# Reading a Nanobody Interface, One Substitution at a Time

The surface under the binder is a patchwork: a stretch of strand with greasy side chains and open backbone positions, helices that offer aromatic rings, small alanines and a few charges, and a loop with a proline and a glycine. It belongs to a short chain dehydrogenase-like proteobacteria domain-containing protein from Novosphingobium, and the sequence shown may be one domain of it. The binder is a nanobody, a single antibody domain that makes contact mainly through three loops, CDR1, CDR2 and CDR3. Every structure and every binding outcome here is computed; none has been measured in a laboratory.

Target sequence: MLVPVGPLPDDPLQAAARFHGEVLPGLLAHLEQAGDHLTLVFDPASFPHEDWRRAAIATLARERTPVRINAIAGDDPAALAATAHYIAHAPGLTGQYLIVAPD

Starting nanobody: QVQLQESGGGLVQAGGSLRLSCAASGRTVSMYDAGWFRKAPGKEREFVAAIDESQDEEYYADSVKGRFAFSRDNAKNTVYLQMNSLKPEDTAVYYCVAVIEIKRPDGGSVNIIYWGQGTQVTVSS

Predicted starting complex, target first:
Amino acid sequence: MLVPVGPLPDDPLQAAARFHGEVLPGLLAHLEQAGDHLTLVFDPASFPHEDWRRAAIATLARERTPVRINAIAGDDPAALAATAHYIAHAPGLTGQYLIVAPD
Amino acid sequence: QVQLQESGGGLVQAGGSLRLSCAASGRTVSMYDAGWFRKAPGKEREFVAAIDESQDEEYYADSVKGRFAFSRDNAKNTVYLQMNSLKPEDTAVYYCVAVIEIKRPDGGSVNIIYWGQGTQVTVSS
Repeated sequence: MLVPVGPLPDDPLQAAARFHGEVLPGLLAHLEQAGDHLTLVFDPASFPHEDWRRAAIATLARERTPVRINAIAGDDPAALAATAHYIAHAPGLTGQYLIVAPD
Repeated sequence: QVQLQESGGGLVQAGGSLRLSCAASGRTVSMYDAGWFRKAPGKEREFVAAIDESQDEEYYADSVKGRFAFSRDNAKNTVYLQMNSLKPEDTAVYYCVAVIEIKRPDGGSVNIIYWGQGTQVTVSS
């Protein structure tokens, strides 16, 4: 199951607050429908966002075992869809925040 | 600047075999998980095979089970796809995908998913 996070503020502290306070509750509803895995899609973001994104995904995956939860970041819809399909077939991948390299 | 390079594609008769290679080059720390996808004309990119390094497990699409075998050479940062009993419907561009860990100068690391450029496999009847 592939779920876009949607737009977040540019400021890393505001983005983290928005994700945890407003976005995450809606994502929990998707977890009830996700089956065995869920992949979040973030828009690309600058380096200051990497730590809070990684921590958020690691925490979410740990709290919701045995559902595999990962996130990817990128802006090419075809690359994102292919990457999400790969993650679905990689049962050892969980709790990861992964940047999709430009082609 | 990491690149994945597929090789080993070509033209082969139905029933024949090919071995694809996917090698990581550039400034790589390690190649963890890898997989193979293929795209035929008029179709979406479809899953073929994947390897899960943490569980040492291999996964295959139903259409290739028993005919294709995944393997790796960690010393060369290379994965392989042995394709046997090839059929015309296996004709496609085959793409490698891998999760590569890149060490940053500050001592941290980042995991990046790379896709290769593809290698053509053509199976004639």

Numbering simply runs along each chain as shown. On the target, the strand stretch is Q96 to V100, with A101 just after it. The helices supply F47, E50 and R54, then A79, A82, T83, H85, Y86 and H89, and the loop supplies P91, G92 and L93.

In the starting model, the nanobody's CDR3 does most of the work. N111 and I113 pair backbone to backbone with the target's strand, V99, V110 and I112 add greasy contacts, and R104 forms a salt bridge with target E50. CDR1 and the framework residues F37 and W115 sit near the helix that carries Y86, while Y59 in CDR2 rests on P91.

Each mutant below changes the parent, meaning the best design so far. What should we expect of each?

## 1. D33E and G35N

Q: Two CDR1 residues of the nanobody change together. D33 lightly touches target Y86 and L93, and G35 lightly touches Y86. D33E lengthens an acid; G35N gives a bare glycine a polar side chain. Is there room?

A: Predicted binding is much weaker, and the starting design remains the parent. The model no longer settles on a dependable placement for either residue, so there are no new contacts to read. Added bulk near Y86 may be the trouble, but the pair doesn't show which substitution matters.

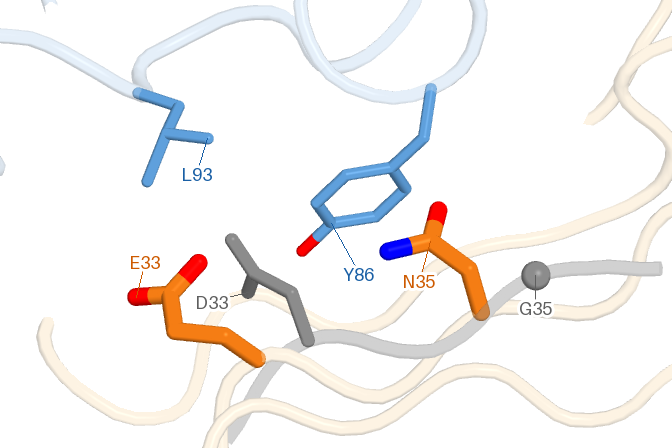
Close-up of D33E and G35N beside target residues Y86 and L93, with the old side chains in gray, the new ones in orange and the target's residues in blue. Dashes in these pictures mark polar contacts in a single prediction; the discussion ignores those that don't recur across predictions.

## 2. Y59I and N111I

Q: In CDR2, Y59 rests on target P91. In CDR3, N111 hydrogen-bonds to Q96, lies against L98 and pairs by backbone with I99. Both become isoleucine. Does trading polarity for grease pay here?

A: The modelled interaction is about as strong as before, so the parent stays. I59 still rests on P91, and I111 keeps L98 and the backbone pairing but loses the bond to Q96. V99 of the nanobody now reaches Y86. Perhaps the greasy contacts make up for the lost polar one.

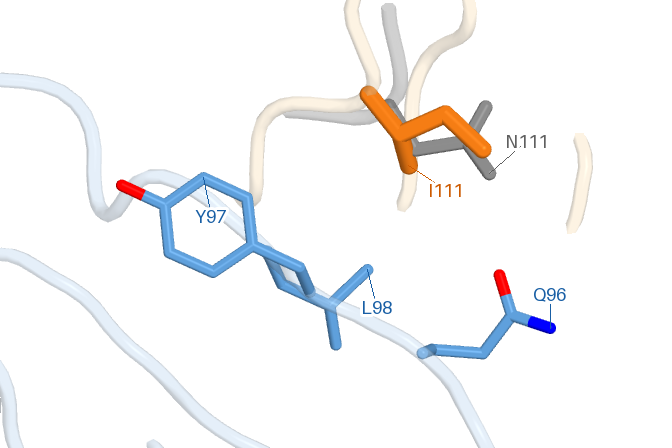
Close-up of N111I beside target residues Q96, Y97 and L98.

## 3. I113V

Q: I113, in CDR3, lies against target T83 and L98 and pairs by backbone with I99 and A101. Valine is the same kind of side chain, one carbon smaller. Can so small a trim matter?

A: It is predicted to improve binding by a large margin, and this mutant becomes the parent. Yet V113 has the same contacts that I113 had: T83, L98 and both backbone partners. The contacts don't explain the gain. A slightly smaller side chain may simply fit better.

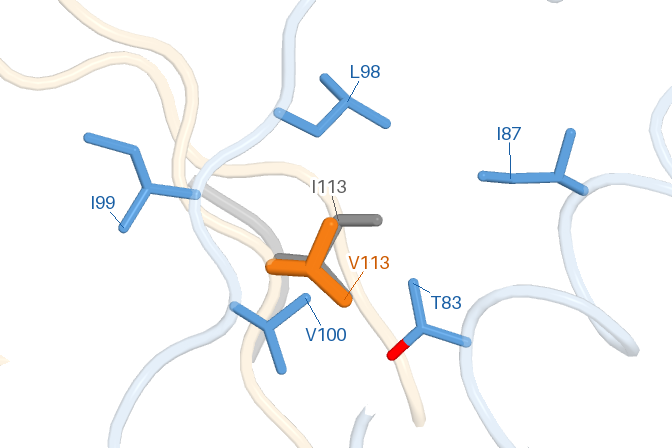
Close-up of I113V beside target residues T83, I87, L98, I99 and V100.

## 4. A34R and Y59K

Q: The parent now carries V113. In CDR1, the backbone of A34 hydrogen-bonds to target Y86; in CDR2, Y59 rests on P91. The substitutions bring in two long, positively charged side chains. Will they find partners?

A: The predicted effect is strongly negative, and the parent is kept. R34 only grazes Y86 and its backbone bond is gone, though D33 makes one to Y86 instead. K59 still lies on P91. Replacing a tiny residue with a large charged one at 34 is a plausible cause, but the two changes are not separated.

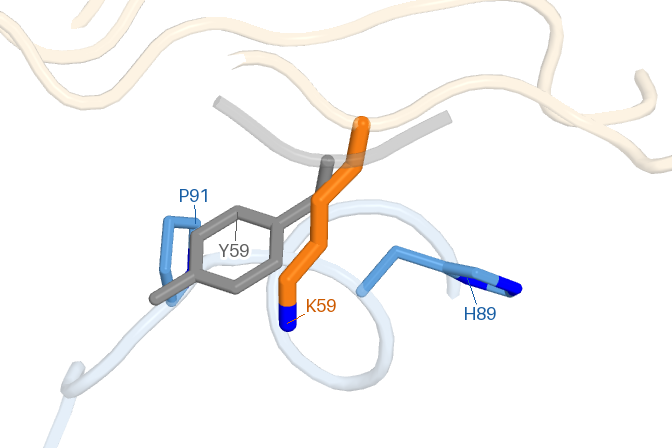
Close-up of Y59K beside target residues H89 and P91.

## 5. D33M and R104H

Q: D33 in CDR1 lightly touches target Y86 and L93. R104 in CDR3 lies against the target's F47 and forms a salt bridge with E50. What happens when the acid becomes greasy methionine and the arginine becomes histidine?

A: The modelled interaction gets much weaker; the parent stands. M33 does gain a firmer contact with L93, and H104 stays against F47, but the salt bridge disappears, as does the A34 backbone bond to Y86. Either loss could contribute, and this mutant can't say which substitution is to blame.

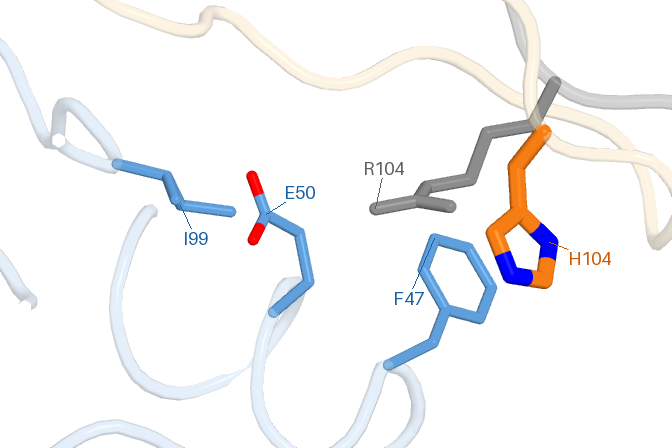
Close-up of R104H beside target residues F47, E50 and I99.

## 6. D33M and N111S

Q: D33M returns with a new partner. D33 still makes only light contact with target Y86 and L93, while N111 bonds to Q96, lies against L98 and pairs by backbone with I99. Serine is smaller than asparagine but still polar. Does methionine fare better in this company?

A: No: this mutant is predicted to impair binding severely, and it is not carried forward. M33 again lies against L93. S111 keeps only the backbone pairing with I99, and R45 of the nanobody gains a backbone bond to H85. The lost side-chain contacts at 111 may hurt, or methionine at 33 may; the pair leaves both open.

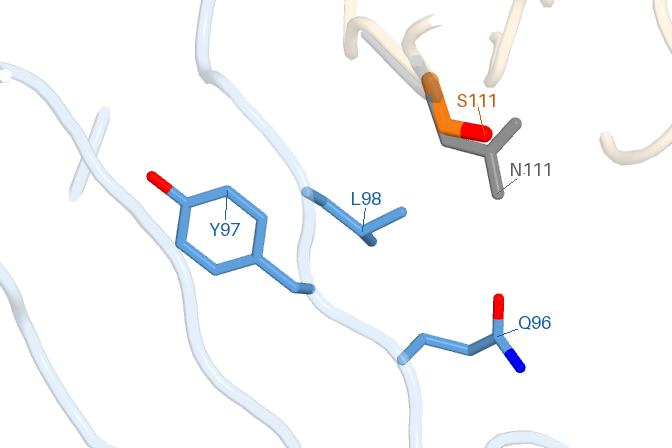
Close-up of N111S beside target residues Q96, Y97 and L98.

## 7. V99T

Q: V99, in CDR3, packs against the ring of target Y86. Threonine is nearly the same size but swaps a methyl group for a hydroxyl. Is shape enough?

A: Predicted binding is much weaker, and V99 stays in the parent. T99 makes only slight contact with Y86 and L98. Because this substitution stands alone, the loss belongs to it, and the likely reason is polarity: a hydroxyl suits this greasy neighborhood less well than a methyl.

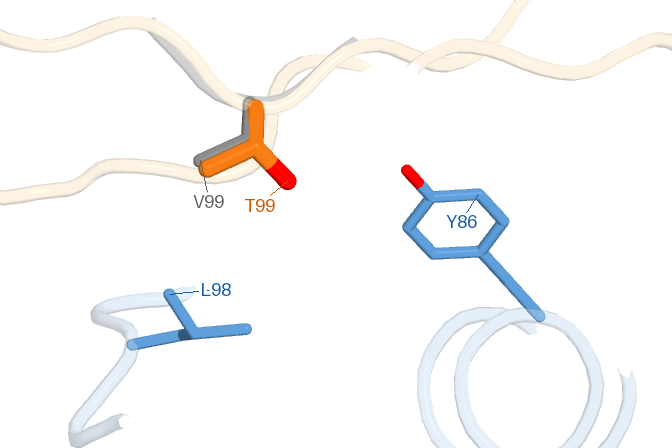
Close-up of V99T beside target residues Y86 and L98.

## 8. I112V

Q: I112, next door to the influential position 113, lies against target I99 and A101. Does the same trim, isoleucine to valine, have the same effect here?

A: The predicted effect is neutral, and the parent is unchanged. V112 still lies against both I99 and A101. The smaller greasy side chain seems to do the same job, so nothing is gained or lost.

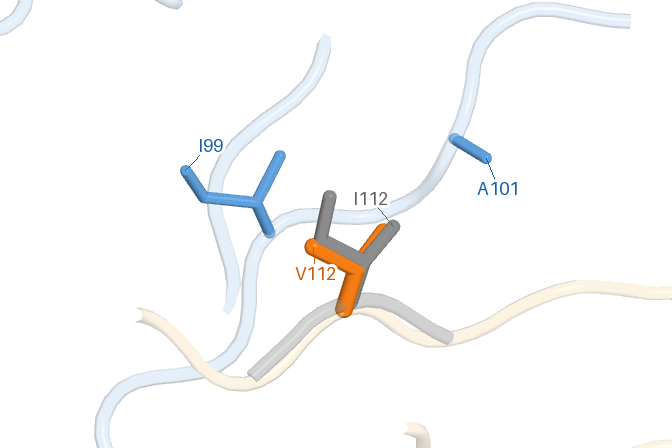
Close-up of I112V beside target residues I99 and A101.

## 9. N111S

Q: Now N111S comes by itself. In the parent, N111 bonds to target Q96, lies against L98 and pairs by backbone with I99. How much are the side chain's contacts worth?

A: Little, it seems: the modelled interaction holds level, and the parent stays as it is. S111 loses Q96 and L98 but keeps the backbone pairing with I99, which may be what counts most here. Since N111S costs little alone, the heavy loss alongside D33M points to the methionine, or to the combination.

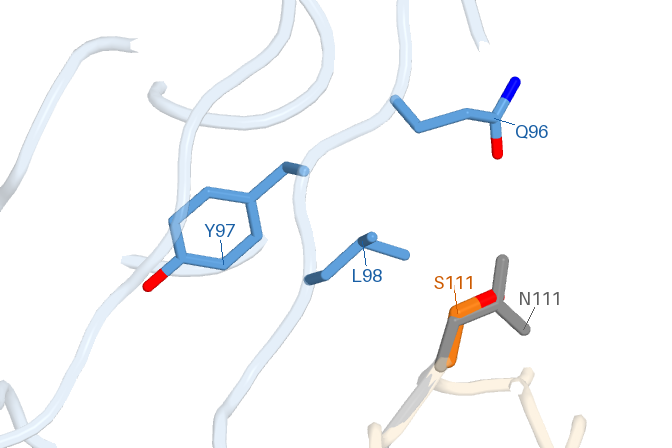
Close-up of N111S alone beside target residues Q96, Y97 and L98.

## 10. S54N

Q: S54, in CDR2, just brushes target G92. Asparagine is larger and has more to offer in hydrogen bonds. Can it turn a brush into a grip?

A: Predicted binding stays about the same, so S54 remains. N54 makes no steady contact with the target at all. With so little touching before or after, a flat result is unsurprising.

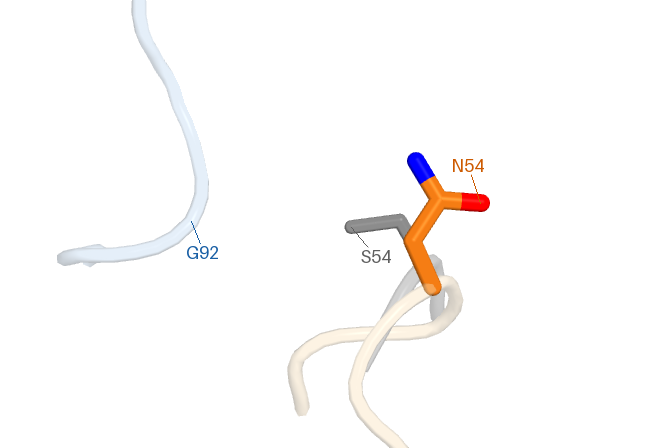
Close-up of S54N beside target residue G92.

## 11. V99I and N111L

Q: Two CDR3 residues turn greasier. V99 packs against target Y86; N111 bonds to Q96, lies against L98 and pairs by backbone with I99. What might an extra carbon at 99 and a leucine at 111 add?

A: The modelled interaction gets stronger, and both substitutions pass into the new parent. I99 keeps Y86 and now also reaches L93 and L98. L111 gives up Q96 but holds L98 and the backbone pairing. More greasy contact is the likely reason, though the pair doesn't divide the credit.

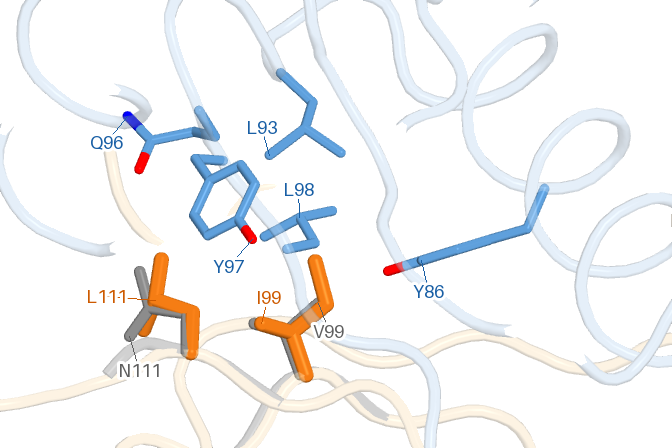
Close-up of V99I and N111L beside target residues Y86, L93, Q96, Y97 and L98.

## 12. G108S

Q: The parent now carries I99, L111 and V113. G108, also in CDR3, has no steady contact with the target. Would a small polar side chain give it one?

A: Barely, and the prediction hardly moves; the parent keeps its glycine. S108 makes a faint contact with the target's F47. A small hydroxyl has little to offer an aromatic ring, which fits the flat result.

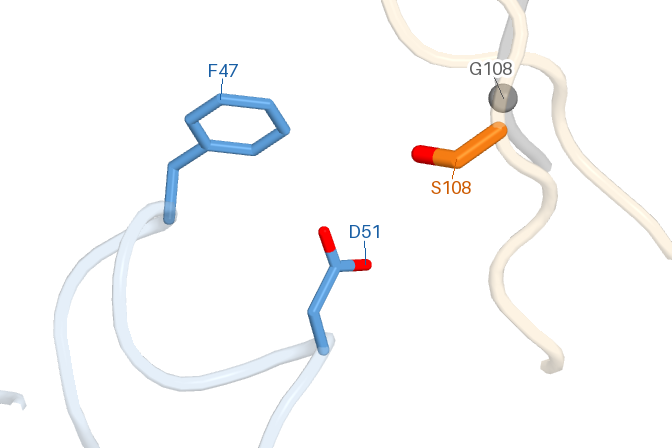
Close-up of G108S beside target residues F47 and D51.

## 13. D33N and V97D

Q: D33 lightly touches target Y86 and L93, and V97 in CDR3 packs against Y86. One substitution removes a negative charge from the nanobody; the other adds one. Does it matter where the charge sits?

A: This mutant is predicted to impair binding severely, and the parent is retained. N33 still grazes Y86, and D97 still lies against it, but W115 of the nanobody loses its own contact with that ring. A charge in place of a greasy side chain at 97 is a reasonable suspect, unproven because the two changes come together.

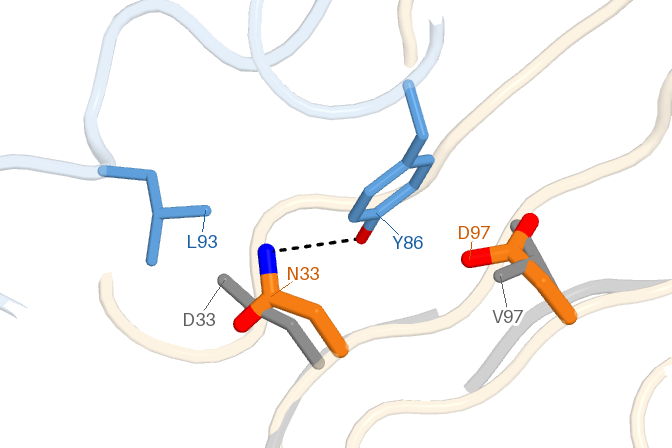
Close-up of D33N and V97D beside target residues Y86 and L93.

## 14. Y32L and I112Y

Q: Y32 in CDR1 grazes target L93 and Q96, and I112 in CDR3 lies against I99 and A101. One substitution removes an aromatic ring and the other installs one. Do they balance?

A: Predicted binding is about level with the parent, which stays in place. L32 has no steady target contact, and Y112 keeps I99 but lets go of A101. Position 112 appears to accept a large aromatic side chain as well as a small greasy one, although a hidden trade between the two changes can't be excluded.

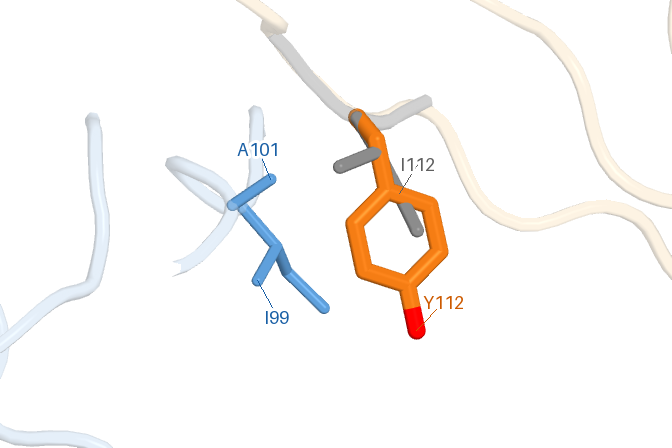
Close-up of I112Y beside target residues I99 and A101.

## 15. D33H

Q: D33 still has only light contact with target Y86 and L93. Histidine brings a ring that can both stack and hydrogen-bond. Will it engage Y86?

A: It does, yet the modelled interaction is no stronger and no weaker, and D33 is kept. H33 lies against Y86, hydrogen-bonds to it, and adds a backbone bond as well. The contacts alone would suggest a gain, so they don't explain this result.

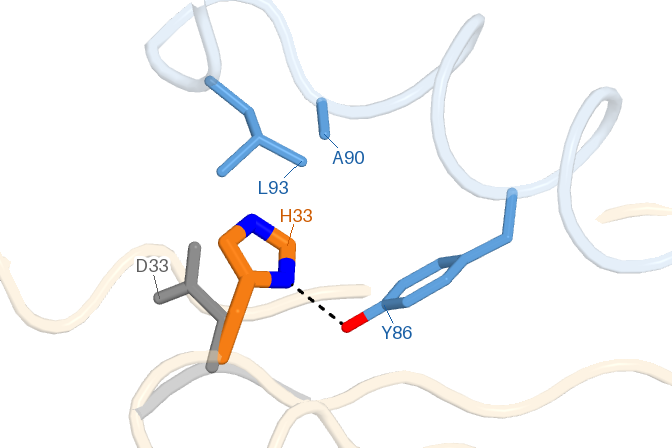
Close-up of D33H beside target residues Y86, A90 and L93.

## 16. E58T

Q: E58, in CDR2, has no steady contact with the target. Threonine is smaller and uncharged. Does losing a charge matter at a distance?

A: The predicted effect is close to nil, and the parent keeps E58. T58 has no steady target contact either. A residue that stays clear of the target before and after has little to change.

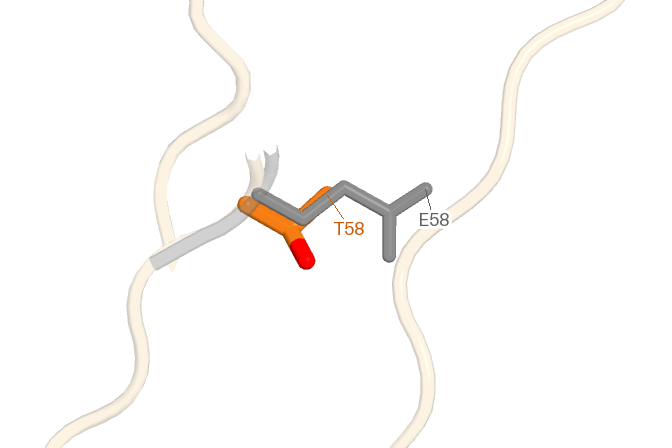
Close-up of E58T, with no target residue close enough to be drawn.

## 17. I99V and Y114S

Q: I99 packs against target Y86, L93 and L98, and Y114, also in CDR3, lies against A101. I99V takes back an earlier substitution, while Y114S replaces a large ring with a small polar group. What do the two cost together?

A: Predicted binding is plainly weaker, and the parent keeps both I99 and Y114. V99 holds on to Y86 but loses L93 and L98, and S114 barely meets A101. Less greasy surface at both positions is the likely reason, with the shares unknown.

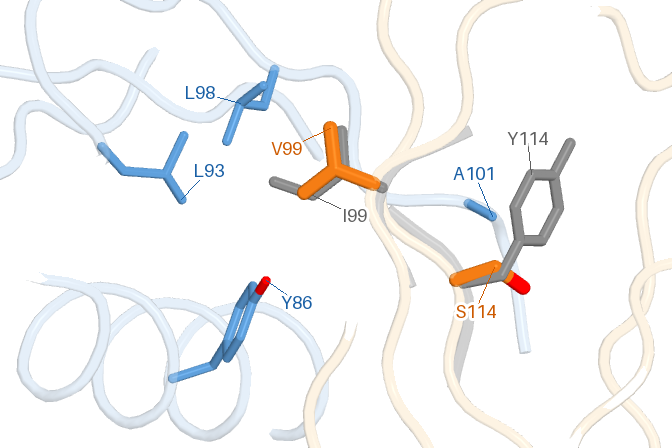
Close-up of I99V and Y114S beside target residues Y86, L93, L98 and A101.

## 18. R104E

Q: R104 lies against the target's F47 and forms a salt bridge with E50. Glutamate reverses the charge, setting acid beside acid. How much does that salt bridge hold up?

A: Less than one might think: the prediction is essentially unchanged, and R104 stays in the parent. E104 still lies against F47, but now has a like charge close to E50. The contacts would suggest a loss, so they don't account for the result.

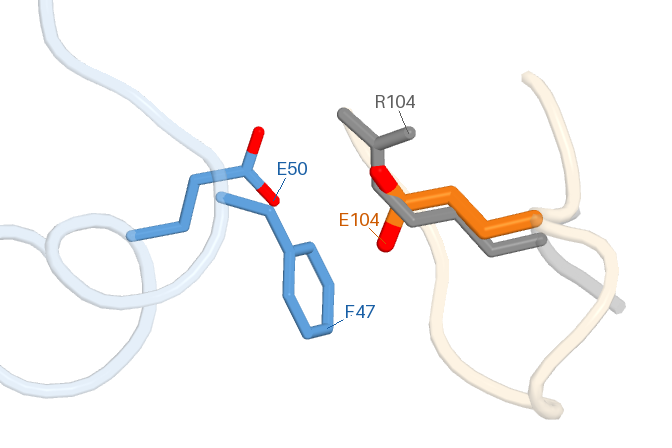
Close-up of R104E beside target residues F47 and E50.

## The design that remains

The best design overall is the parent left after the last mutant: the starting nanobody with V99I, N111L and I113V. Its predicted binding is far stronger than the start's.

Final nanobody: QVQLQESGGGLVQAGGSLRLSCAASGRTVSMYDAGWFRKAPGKEREFVAAIDESQDEEYYADSVKGRFAFSRDNAKNTVYLQMNSLKPEDTAVYYCVAIIEIKRPDGGSVLIVYWGQGTQVTVSS

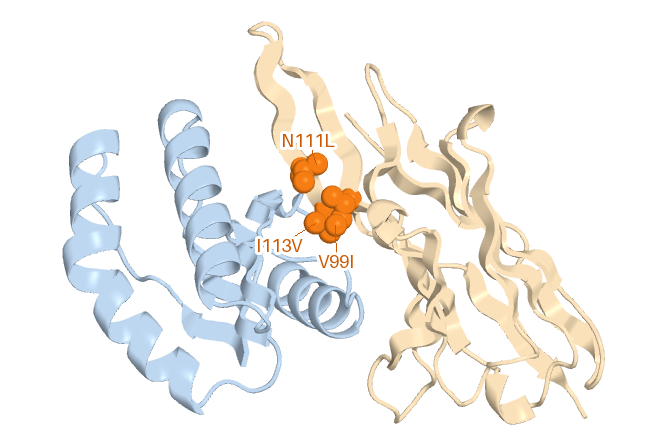
The whole final complex, with the target in pale blue, the binder in pale orange and the side chains that differ from the start as orange spheres.

## What this target wants from a binder

The predictions favor a CDR3 that lies along the target's strand, pairing by backbone with I99 and A101 while greasy side chains cover L98 and its neighbors. Position 113 is the clearest case: valine is much preferred to isoleucine, though the contacts don't say why. Position 99 wants a greasy side chain facing Y86. Threonine alone is costly there, and isoleucine looks better than valine, but only in mutants that carried a second change.

Position 111 is more forgiving. Serine alone matches asparagine, isoleucine does no harm in a pair, and leucine belongs to an improving pair. Position 112 accepts valine, and probably tyrosine. At 114, keeping tyrosine against A101 is the safer choice, since serine was tried only in a weaker pair.

Around Y86, the predictions favor keeping small A34 and G35 and greasy V97; the bulkier or charged replacements all came in poorly predicted pairs, so the blame remains shared. At 33, histidine is tolerated, while methionine appears in two much weaker mutants and is best avoided. The salt bridge from R104 to E50 looks dispensable, at least in the final design. Changes at 54, 58 and 108, where contact is slight or absent, do little.

The broader lesson is to match greasy with greasy at the center, spend little effort at the rim, and remember that a longer list of contacts doesn't guarantee a stronger prediction.